Engineer: The target is an acyl-CoA-binding protein homolog from Phlebotominae.

Target sequence: MSLDEKFNEAAKTAREISDKVTKEEWMEVYALYKQATEGDNYRGRPSMGDIRGKALWQAWFNLIGMDQCEAKEKYITFVEQLCQVHRTNLN

Starting antibody Fv, numbered sequentially along each chain: VH: QVQLKESGPGLVAPSQSLSITCTVSGFSLTDSLIHWVRQPPGKGLEWLGVILPYGDAKYNSALMSRVSISKDNSKSQVFLKMKSLQTDDTAMYYCARVERREGNSSSGMDYWGQGTSVTVSS VL: QAVVTQESALTTSPGETVTLTCRSSTGDRSSASYANWVQEKPDHLFTGLIGGSGRRAPGVPARFSGSLIGDKAALTITGAQTEDEAIYFCALFINYQWVFGGGTKLTVL

The predicted pose of the binder on its target:
């Protein structure tokens, strides 16, 4: 499978396990997905009152400089790891 | 034609502050990221940080308490400021461009300035 | 903090193929896959050669290529030329920052 096909499969898996991951785990999934699909975070910093939006923005911002293809690879690996950690009766 | 040129003070006393200006031409600062890198004498390169098209900056974690990067898009200038200098901050200081890219891997730090020498000495 | 290691010096001859390597102390294969390569010529003349995924910077000759060999990033010069005598730095993106290697001095005799 190509890198893009593996990435798309990982994105499907992430949606399937989204209710099982912690808030911190989801922030990493979100950040890697944004880096993989949009590249570096060029968006304006959210307002001080938007706590969740600021945390997500910061998680993506921390990845500035990561190659988009590298972000796809790290996303795939991270989603696989989350499946293993949270896998109990998913099969 | 893409060019970057650094301008700094040359000699700085210990504990004082450093200001270096990177002036760019041939491209817009809204289309690129600007990195700062230094090279101590006889040594390798050290990444200092990067400023993004819209003005947010990211820094080397070991130096972030002392380093600040800002810019003025209308003047095509990027500024590196560094406080509490010591003799081991003696180096050549460079700015380098990375093109703003959407969807693909970048070509890296493709264009560099000539560098400016900073010596920290009493 | 991660350390990036390169050969300190290599010697080659015109027309030969030479490979420079670059490895992180952590052995992170992912960061090595997206290494950036920069050339330094006298006096302090830096130019980018290779970006992410082996992408050559504008104007860089096709004899320069970037790849992964094991857990090491590799810069290969296929058919080295005398003007390729320079210092070559790699940079790896490790723990969300760029880390440069110590540089490899390439001599072409």
């Amino acid at each position: 499978m190509s890198l893009d096909e593996k990435f798309n499969e990982a994105a499907k898996t992430a949606r399937e396990i989204s209710d099982k991951v912690t808030k911190e785990e989801w922030m990493e999934v979100y950040a890697l997905y944004k880096q993989a699909t949009e590249g570096d975070n060029y968006r304006g910093r959210p307002s001080m009152g938007d706590i969740r939006g600021k945390a997500l923005w910061q998680a993506w911002f921390n990845l500035i400089g990561m190659d988009q293809c590298e972000a796809k690879e790290k996303y795939i690996t991270f989603v696989e790891q989350l499946c293993q950690v949270h896998r109990t009766n998913l099969n | 034609q893409v060019q970057l040129k650094e301008s700094g003070p040359g000699l700085v006393a210990p504990s004082q502050s450093l200001s270096i200006t990177c002036t760019v031409s041939g491209f817009s600062l809204t289309d690129s990221l600007i990195h700062w890198v230094r090279q101590p004498p006889g040594k390798g390169l050290e990444w200092l940080g990067v400023i993004l098209p819209y003005g947010d900056a990211k820094y080397n974690s070991a130096l972030m308490s002392r380093v600040s990067i800002s810019k003025d898009n209308s003047k095509s200038q990027v500024f590196l400021k560094m406080k509490s200098l010591q003799t081991d901050d003696t180096a050549m200081y460079y700015c380098a461009r990375v093109e703003r890219r959407e969807g693909n891997s970048s070509s890296g730090m493709d264009y560099w300035g000539q560098g400016t020498s900073v010596t920290v000495s009493s | 903090q991660a350390v990036v290691t390169q050969e300190s010096a290599l010697t080659t001859s015109p027309g030969e193929t030479v490979t420079l390597t670059c490895r992180s102390s952590t052995g992170d294969r992912s960061s090595a896959s997206y290494a950036n390569w920069v050339q330094e010529k006298p006096d302090h003349l830096f130019t980018g050669l290779i970006g992410g995924s082996g992408r050559r910077a504008p104007g860089v000759p096709a004899r320069f290529s970037g790849s992964l060999i094991g857990d090491k990033a590799a810069l290969t010069i296929t058919g080295a030329q005398t003007e390729d005598e320079a210092i070559y730095f790699c940079a790896l993106f490790i723990n969300y920052q760029w880390v440069f290697g110590g540089g490899t001095k390439l001599t072409v005799l």

Analyst: All structures and outcomes here are computed rather than measured.

Engineer: What happens with tyrosine in place of heavy Asp56 and asparagine in place of light Phe93?

Analyst: That is predicted to impair binding severely. Asp56, in CDR-H2, forms a salt bridge with target Arg45 and rests against Trp57 and Phe61. Phe93, in CDR-L3, covers target Ile64, Gly65 and Met66. The variant gives up a charge and a hydrophobic ring, and has no reliable pose.

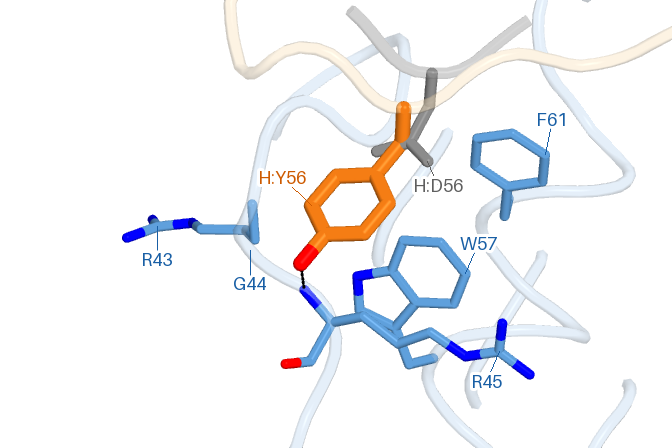
Tyrosine (orange) in place of heavy Asp56 (gray), with target Arg45, Trp57 and Phe61 (blue). Here and below, any dashes link polar atoms that lie close in one sampled model; a bond that most other predictions lack is treated as absent in the text.

Engineer: And leucine in place of heavy Pro53, with phenylalanine in place of heavy Ser105?

Analyst: The pair is expected to hurt. Pro53 lies against target Tyr42, and Ser105 hydrogen-bonds to target Asp67, which a phenylalanine side chain cannot do. The variant's placement is uncertain, so its new contacts are unknown.

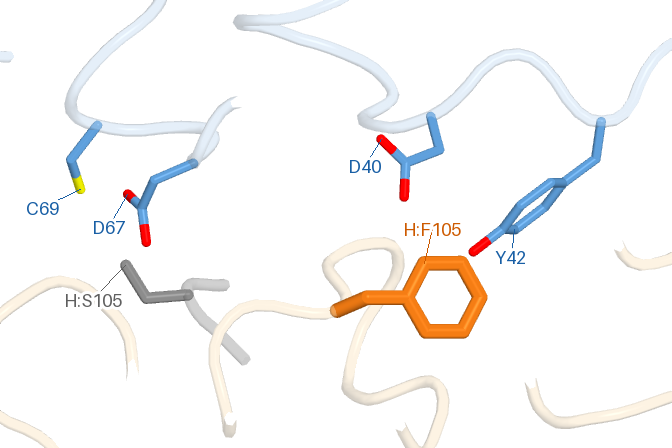
Phenylalanine in place of heavy Ser105, overlaid on the earlier pose, with target Asp67 and Cys69.

Engineer: What about arginine in place of heavy Ala57 and leucine in place of light Asp28?

Analyst: These are computed to be strongly unfavorable. Ala57 only grazes target Phe61, while Asp28 pairs with target Lys74. No dependable pose emerges, so arginine's bulk or the missing charge could be responsible.

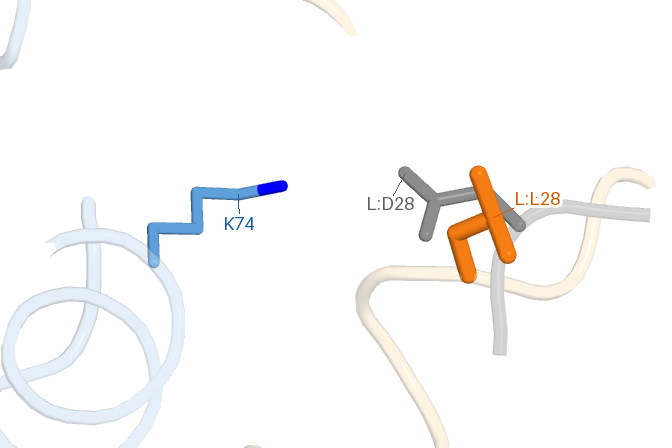
Leucine in place of light Asp28, with target Lys74.

Engineer: Suppose we put serine in place of heavy Arg100 and leucine in place of light Tyr34.

Analyst: A large loss of binding is predicted. Arg100 leans on target Tyr42. Tyr34 spreads over target Asp67, Cys69, Glu70 and Glu73, hydrogen-bonding to Glu73 and the Cys69 backbone. Both replacements have less reach, though the complex is too uncertain to trace the consequences.

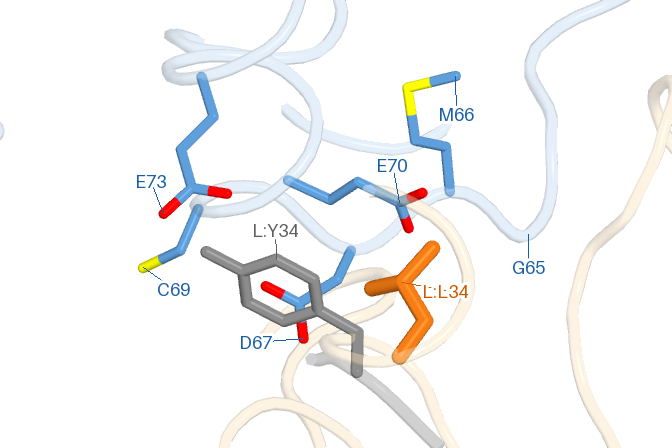
Leucine in place of light Tyr34, overlaid on the earlier pose, with target Asp67, Cys69, Glu70 and Glu73.

Engineer: How about arginine in place of both heavy Pro53 and light Gly52?

Analyst: That is predicted to be deleterious. Pro53 contacts target Tyr42, and Gly52 brushes target Asp67. Arginine might complement that acid, but no trustworthy pose supports it. The starting design remains the current lead.

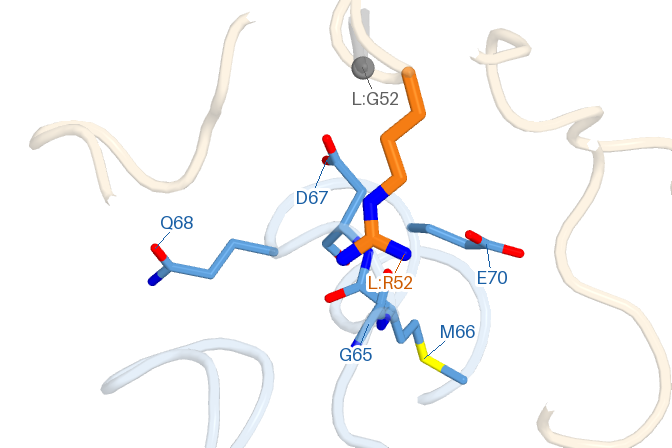
Arginine in place of light Gly52, overlaid on the earlier pose, with target Asp67, Gln68 and Glu70.

Engineer: What of serine in place of heavy Tyr54 and isoleucine in place of heavy Glu99?

Analyst: Together they are predicted to improve binding greatly, and this becomes the current lead. Tyr54's packing on target Tyr42 gives way to a light touch from serine. Glu99 has no stable contact, and isoleucine just reaches Tyr42. The gains lie elsewhere: heavy Arg100 hydrogen-bonds to the backbone of target Glu38 and Asp40, and heavy Leu52 shifts from Tyr42 to Phe61, although heavy Ser105 loses Asp67. Removing an acid near this acidic stretch may help CDR-H3 settle, but neither change is isolated.

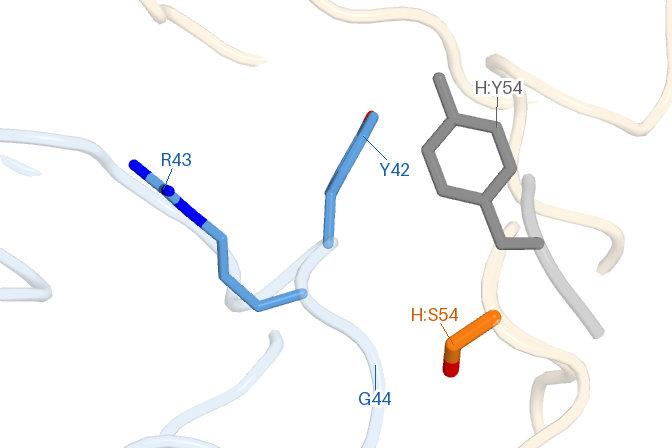
Serine in place of heavy Tyr54, with target Tyr42, Arg43 and Gly44.

Engineer: From there, what about alanine in place of light Asp28 and asparagine in place of light Phe93?

Analyst: The combination is predicted to be neutral, so it is not kept. In the current lead Asp28 sits near target Glu70, a like charge, whereas alanine makes no lasting contact. Asn93 keeps target Gly65 but loses Ile64 and Met66. Relieved repulsion and new hydrogen bonds from light Ala32 and Ser33 to target Glu73 and Glu70 may offset the losses.

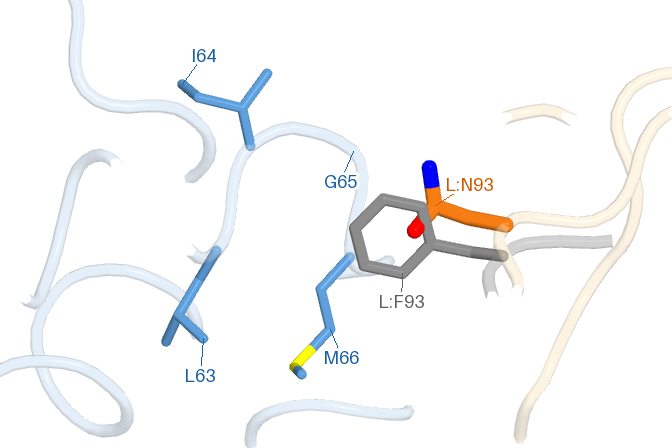
Asparagine in place of light Phe93, with target Ile64, Gly65 and Met66.

Engineer: And threonine in place of heavy Asn104, with isoleucine in place of light Ser53?

Analyst: Expect that to hurt badly. Threonine still lies against target Glu38, but trades asparagine's hydrogen bond to the Thr37 backbone for one to Gln68. Ser53 hydrogen-bonds to target Asp67 through both side chain and backbone, while isoleucine loses touch. A hydrophobic group probably suits that acid poorly.

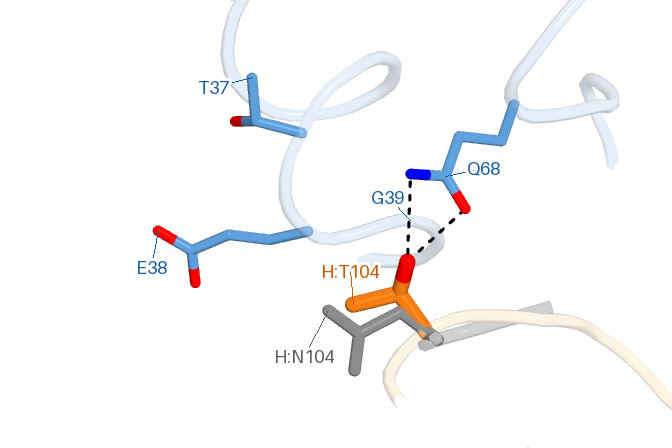
Threonine in place of heavy Asn104, with target Thr37, Glu38 and Gln68.

Engineer: What comes of threonine in place of heavy Ala57 and lysine in place of heavy Gly103?

Analyst: The variant is computed to be very unfavorable. Position 57 skims target Phe61 either way. Gly103 grazes target Gln68, but lysine finds no partner. Heavy Asn104 also loses target Thr37 and Glu38, and heavy Arg100 loses Asp40, suggesting that CDR-H3 shifts without its flexible glycine.

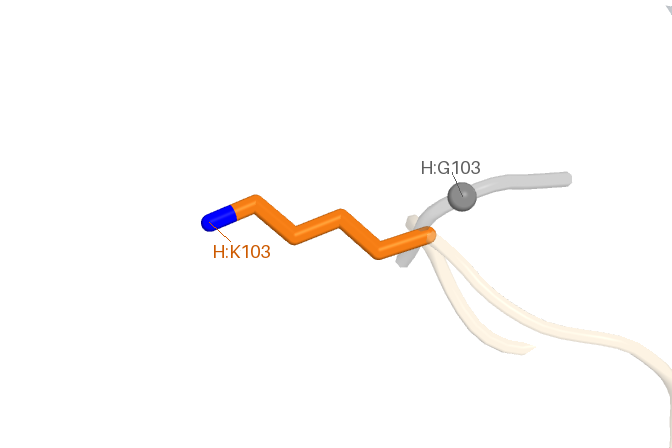
Lysine in place of heavy Gly103, with no target residue near enough to draw.

Engineer: Consider arginine in place of heavy Lys58 and asparagine in place of light Ser31.

Analyst: Binding is predicted to be heavily impaired. Lys58 lies on target Phe61 and hydrogen-bonds to the backbone of Asn62 and Ile64, while Ser31 hardly reaches target Glu70. Arginine's broader tip may not fit those backbone groups, but there is no credible pose to check.

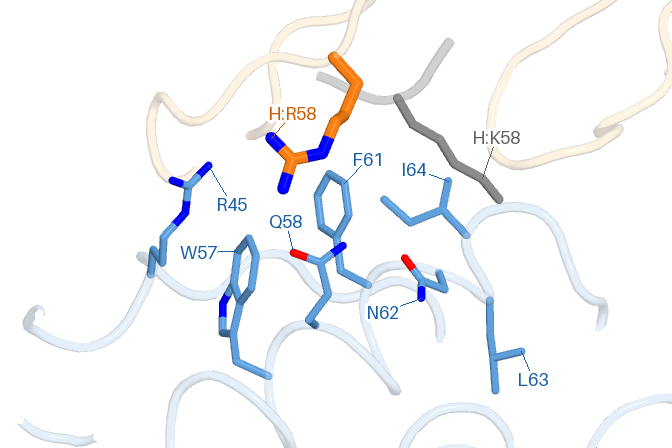
Arginine in place of heavy Lys58, with target Phe61, Asn62 and Ile64.

Engineer: How do alanine in place of heavy Asp56 and phenylalanine in place of light Tyr34 fare?

Analyst: They are predicted to be highly deleterious. Alanine keeps target Phe61 but loses Trp57 and the Arg45 salt bridge. Phenylalanine preserves tyrosine's packing but lacks the hydroxyl that bonds to target Glu73. With polar links gone at both sites, the remaining packing appears insufficient.

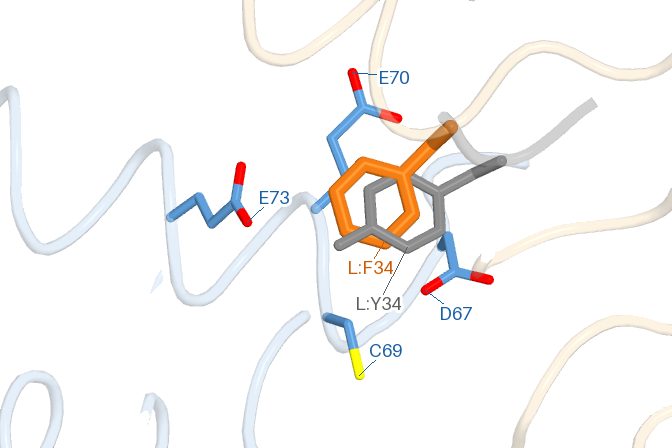
Phenylalanine in place of light Tyr34, with target Asp67, Cys69, Glu70 and Glu73.

Engineer: What about threonine in place of heavy Ser105, with asparagine in place of light Phe93?

Analyst: This is expected to hurt substantially. Ser105's backbone bonds to target Gln68, and Phe93 covers target Ile64 through Met66; the variant cannot be placed reliably. Asn93 is tolerated alongside light Ala28, so either threonine's branching is costly or Asn93 needs that compensation.

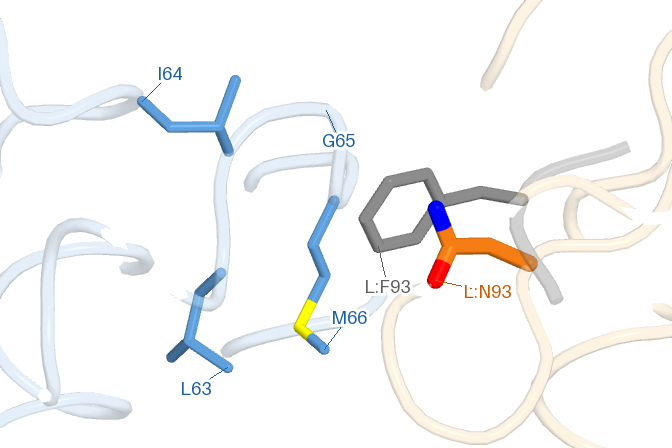
Asparagine in place of light Phe93, with target Leu63, Ile64, Gly65 and Met66.

Engineer: And arginine in place of heavy Asp56, with threonine in place of heavy Ile99?

Analyst: The computed effect is sharply unfavorable. Asp56's salt-bridge partner, target Arg45, would probably repel an arginine, and Ile99 has only a faint contact with target Tyr42 to lose. Without a well-defined pose, that remains an inference.

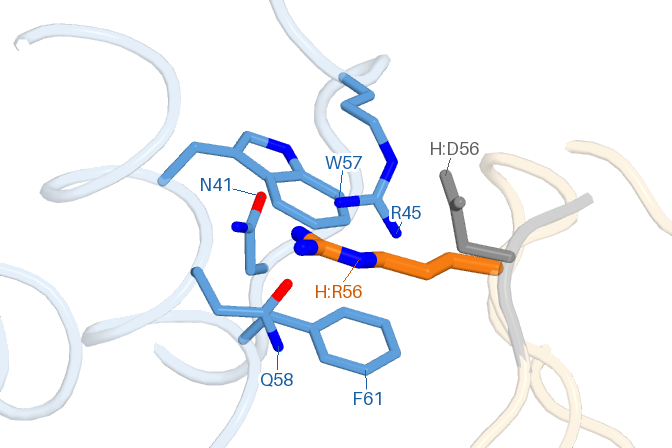
Arginine in place of heavy Asp56, overlaid on the earlier pose, with target Arg45, Trp57 and Phe61.

Engineer: Suppose we put serine in place of heavy Leu52 and tyrosine in place of heavy Ser54.

Analyst: That is expected to help a great deal, and it becomes the current lead. Ser52 keeps leucine's contact with target Phe61 but releases Ile64. The restored Tyr54 lies against target Tyr42, Arg43 and Gly44, which serine only brushes, and heavy Leu33 gains target Asp40. A smaller residue at 52 may let the ring seat more fully. Tyrosine's return also suggests that Ile99 drives the earlier gain.

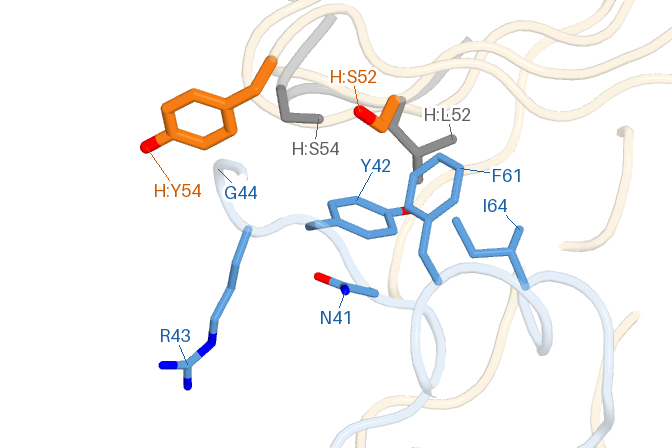
Serine in place of heavy Leu52 and tyrosine in place of heavy Ser54, with target Tyr42, Arg43, Gly44, Phe61 and Ile64.

Engineer: What about lysine in place of heavy Arg100 and threonine in place of light Ser53?

Analyst: These are predicted to be neutral, and the current lead stands. Like arginine, lysine bonds to the backbone of target Glu38 and Asp40 and rests on Tyr42, though a hydrogen bond to Tyr42 disappears. Thr53 keeps serine's backbone bond to target Asp67. Similar chemistry seems to do the same job.

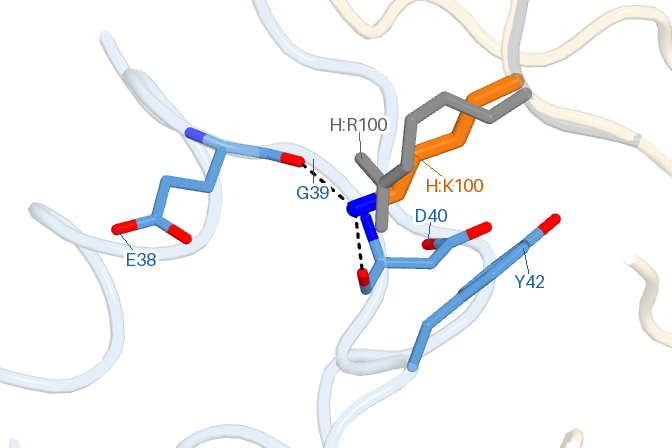
Lysine in place of heavy Arg100, with target Glu38, Asp40 and Tyr42.

Engineer: And threonine in place of heavy Ala57, with glycine in place of heavy Ile99?

Analyst: The variant is predicted to impair binding. Both positions keep their marginal contacts, 57 with target Phe61 and 99 with target Tyr42. However, heavy Arg100 loses its hydrogen bonds to target Glu38, Asp40 and Tyr42. Isoleucine may brace the loop for its neighbor, though Thr57 could also contribute.

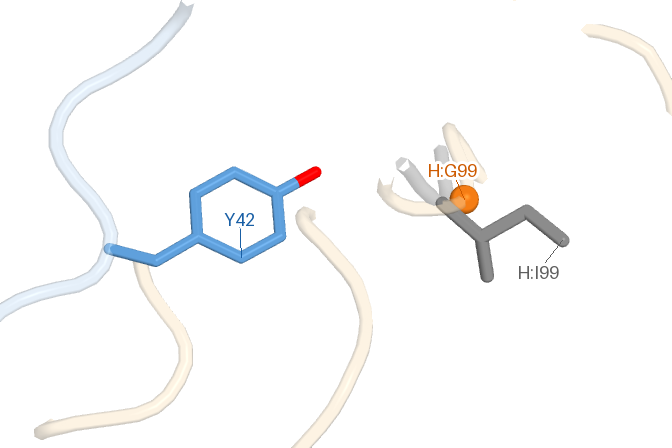
Glycine in place of heavy Ile99, with target Tyr42.

Engineer: What happens with leucine in place of heavy Gly103 and tyrosine in place of light Phe93?

Analyst: They are computed to be unfavorable. Tyr93 retains the ring's packing and adds hydrogen bonds to the backbone of target Leu63 and Ile64. But Leu103 loses glycine's backbone bond to target Gln68, and heavy Asn104 again lets go of target Thr37 and Glu38. The echo of Lys103 points toward position 103.

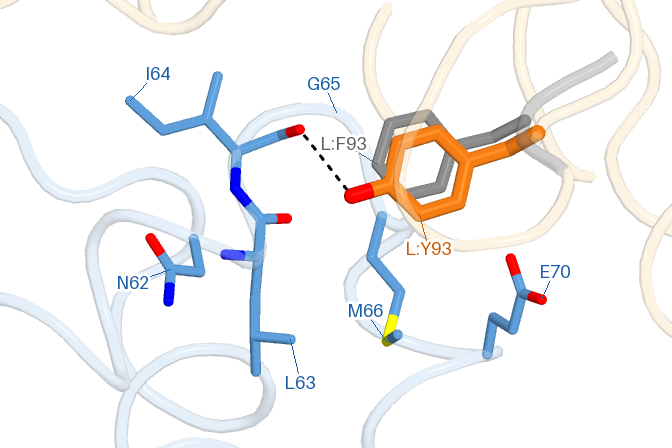
Tyrosine in place of light Phe93, with target Leu63, Ile64, Gly65 and Met66.

Engineer: How about glutamine in place of heavy Asp56 and methionine in place of light Phe93?

Analyst: That is predicted to be strongly deleterious. Glutamine still meets target Trp57 and Phe61 but cannot form the Arg45 salt bridge. Methionine holds only target Gly65, losing Ile64 and Met66. Every variant lacking Asp56 fares much worse, though always with a second change.

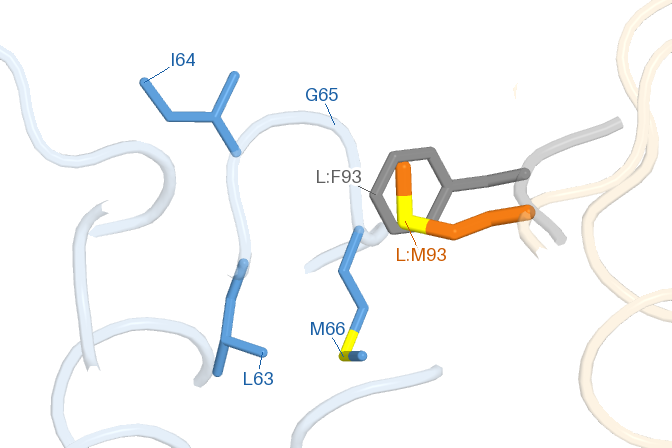
Methionine in place of light Phe93, with target Ile64, Gly65 and Met66.

Engineer: Which design comes out best overall?

Analyst: The current lead, with serine in place of heavy Leu52 and isoleucine in place of heavy Glu99. It is predicted to bind far better than the start, with a confidently modelled interface.

Its sequence: VH: QVQLKESGPGLVAPSQSLSITCTVSGFSLTDSLIHWVRQPPGKGLEWLGVISPYGDAKYNSALMSRVSISKDNSKSQVFLKMKSLQTDDTAMYYCARVIRREGNSSSGMDYWGQGTSVTVSS VL: QAVVTQESALTTSPGETVTLTCRSSTGDRSSASYANWVQEKPDHLFTGLIGGSGRRAPGVPARFSGSLIGDKAALTITGAQTEDEAIYFCALFINYQWVFGGGTKLTVL

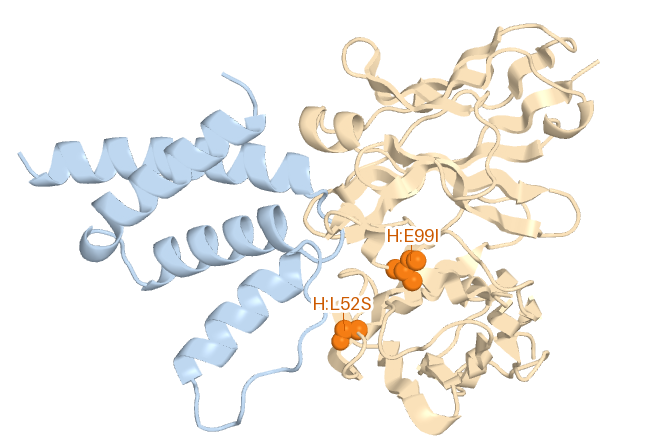
The final complex, with the target pale blue, the binder pale orange and side chains differing from the start as orange spheres.

Engineer: What does this target want from a binder?

Analyst: On the heavy chain, the predictions favor aspartate at 56 facing target Arg45, and small Ser52 together with aromatic Tyr54 over target Tyr42 through Gly44, flanked by Leu33 and Pro53. Lys58 and a long basic residue at 100 supply hydrogen bonds to the target's backbone. Ile99, Gly103 and Asn104 appear to keep CDR-H3 seated.

On the light chain, they favor Tyr34 with its hydroxyl toward target Glu73, a small polar residue at 53 beside target Asp67, and a ring at 93 over target Ile64 through Met66, although that ring can be lost alongside Ala28.

Since all changes come in pairs, these preferences are inferred. The predictions argue against removing heavy Asp56's charge, adding bulk at heavy 53, 57, 103 or 105, and stripping hydrogen-bonding groups from beside the target's acids.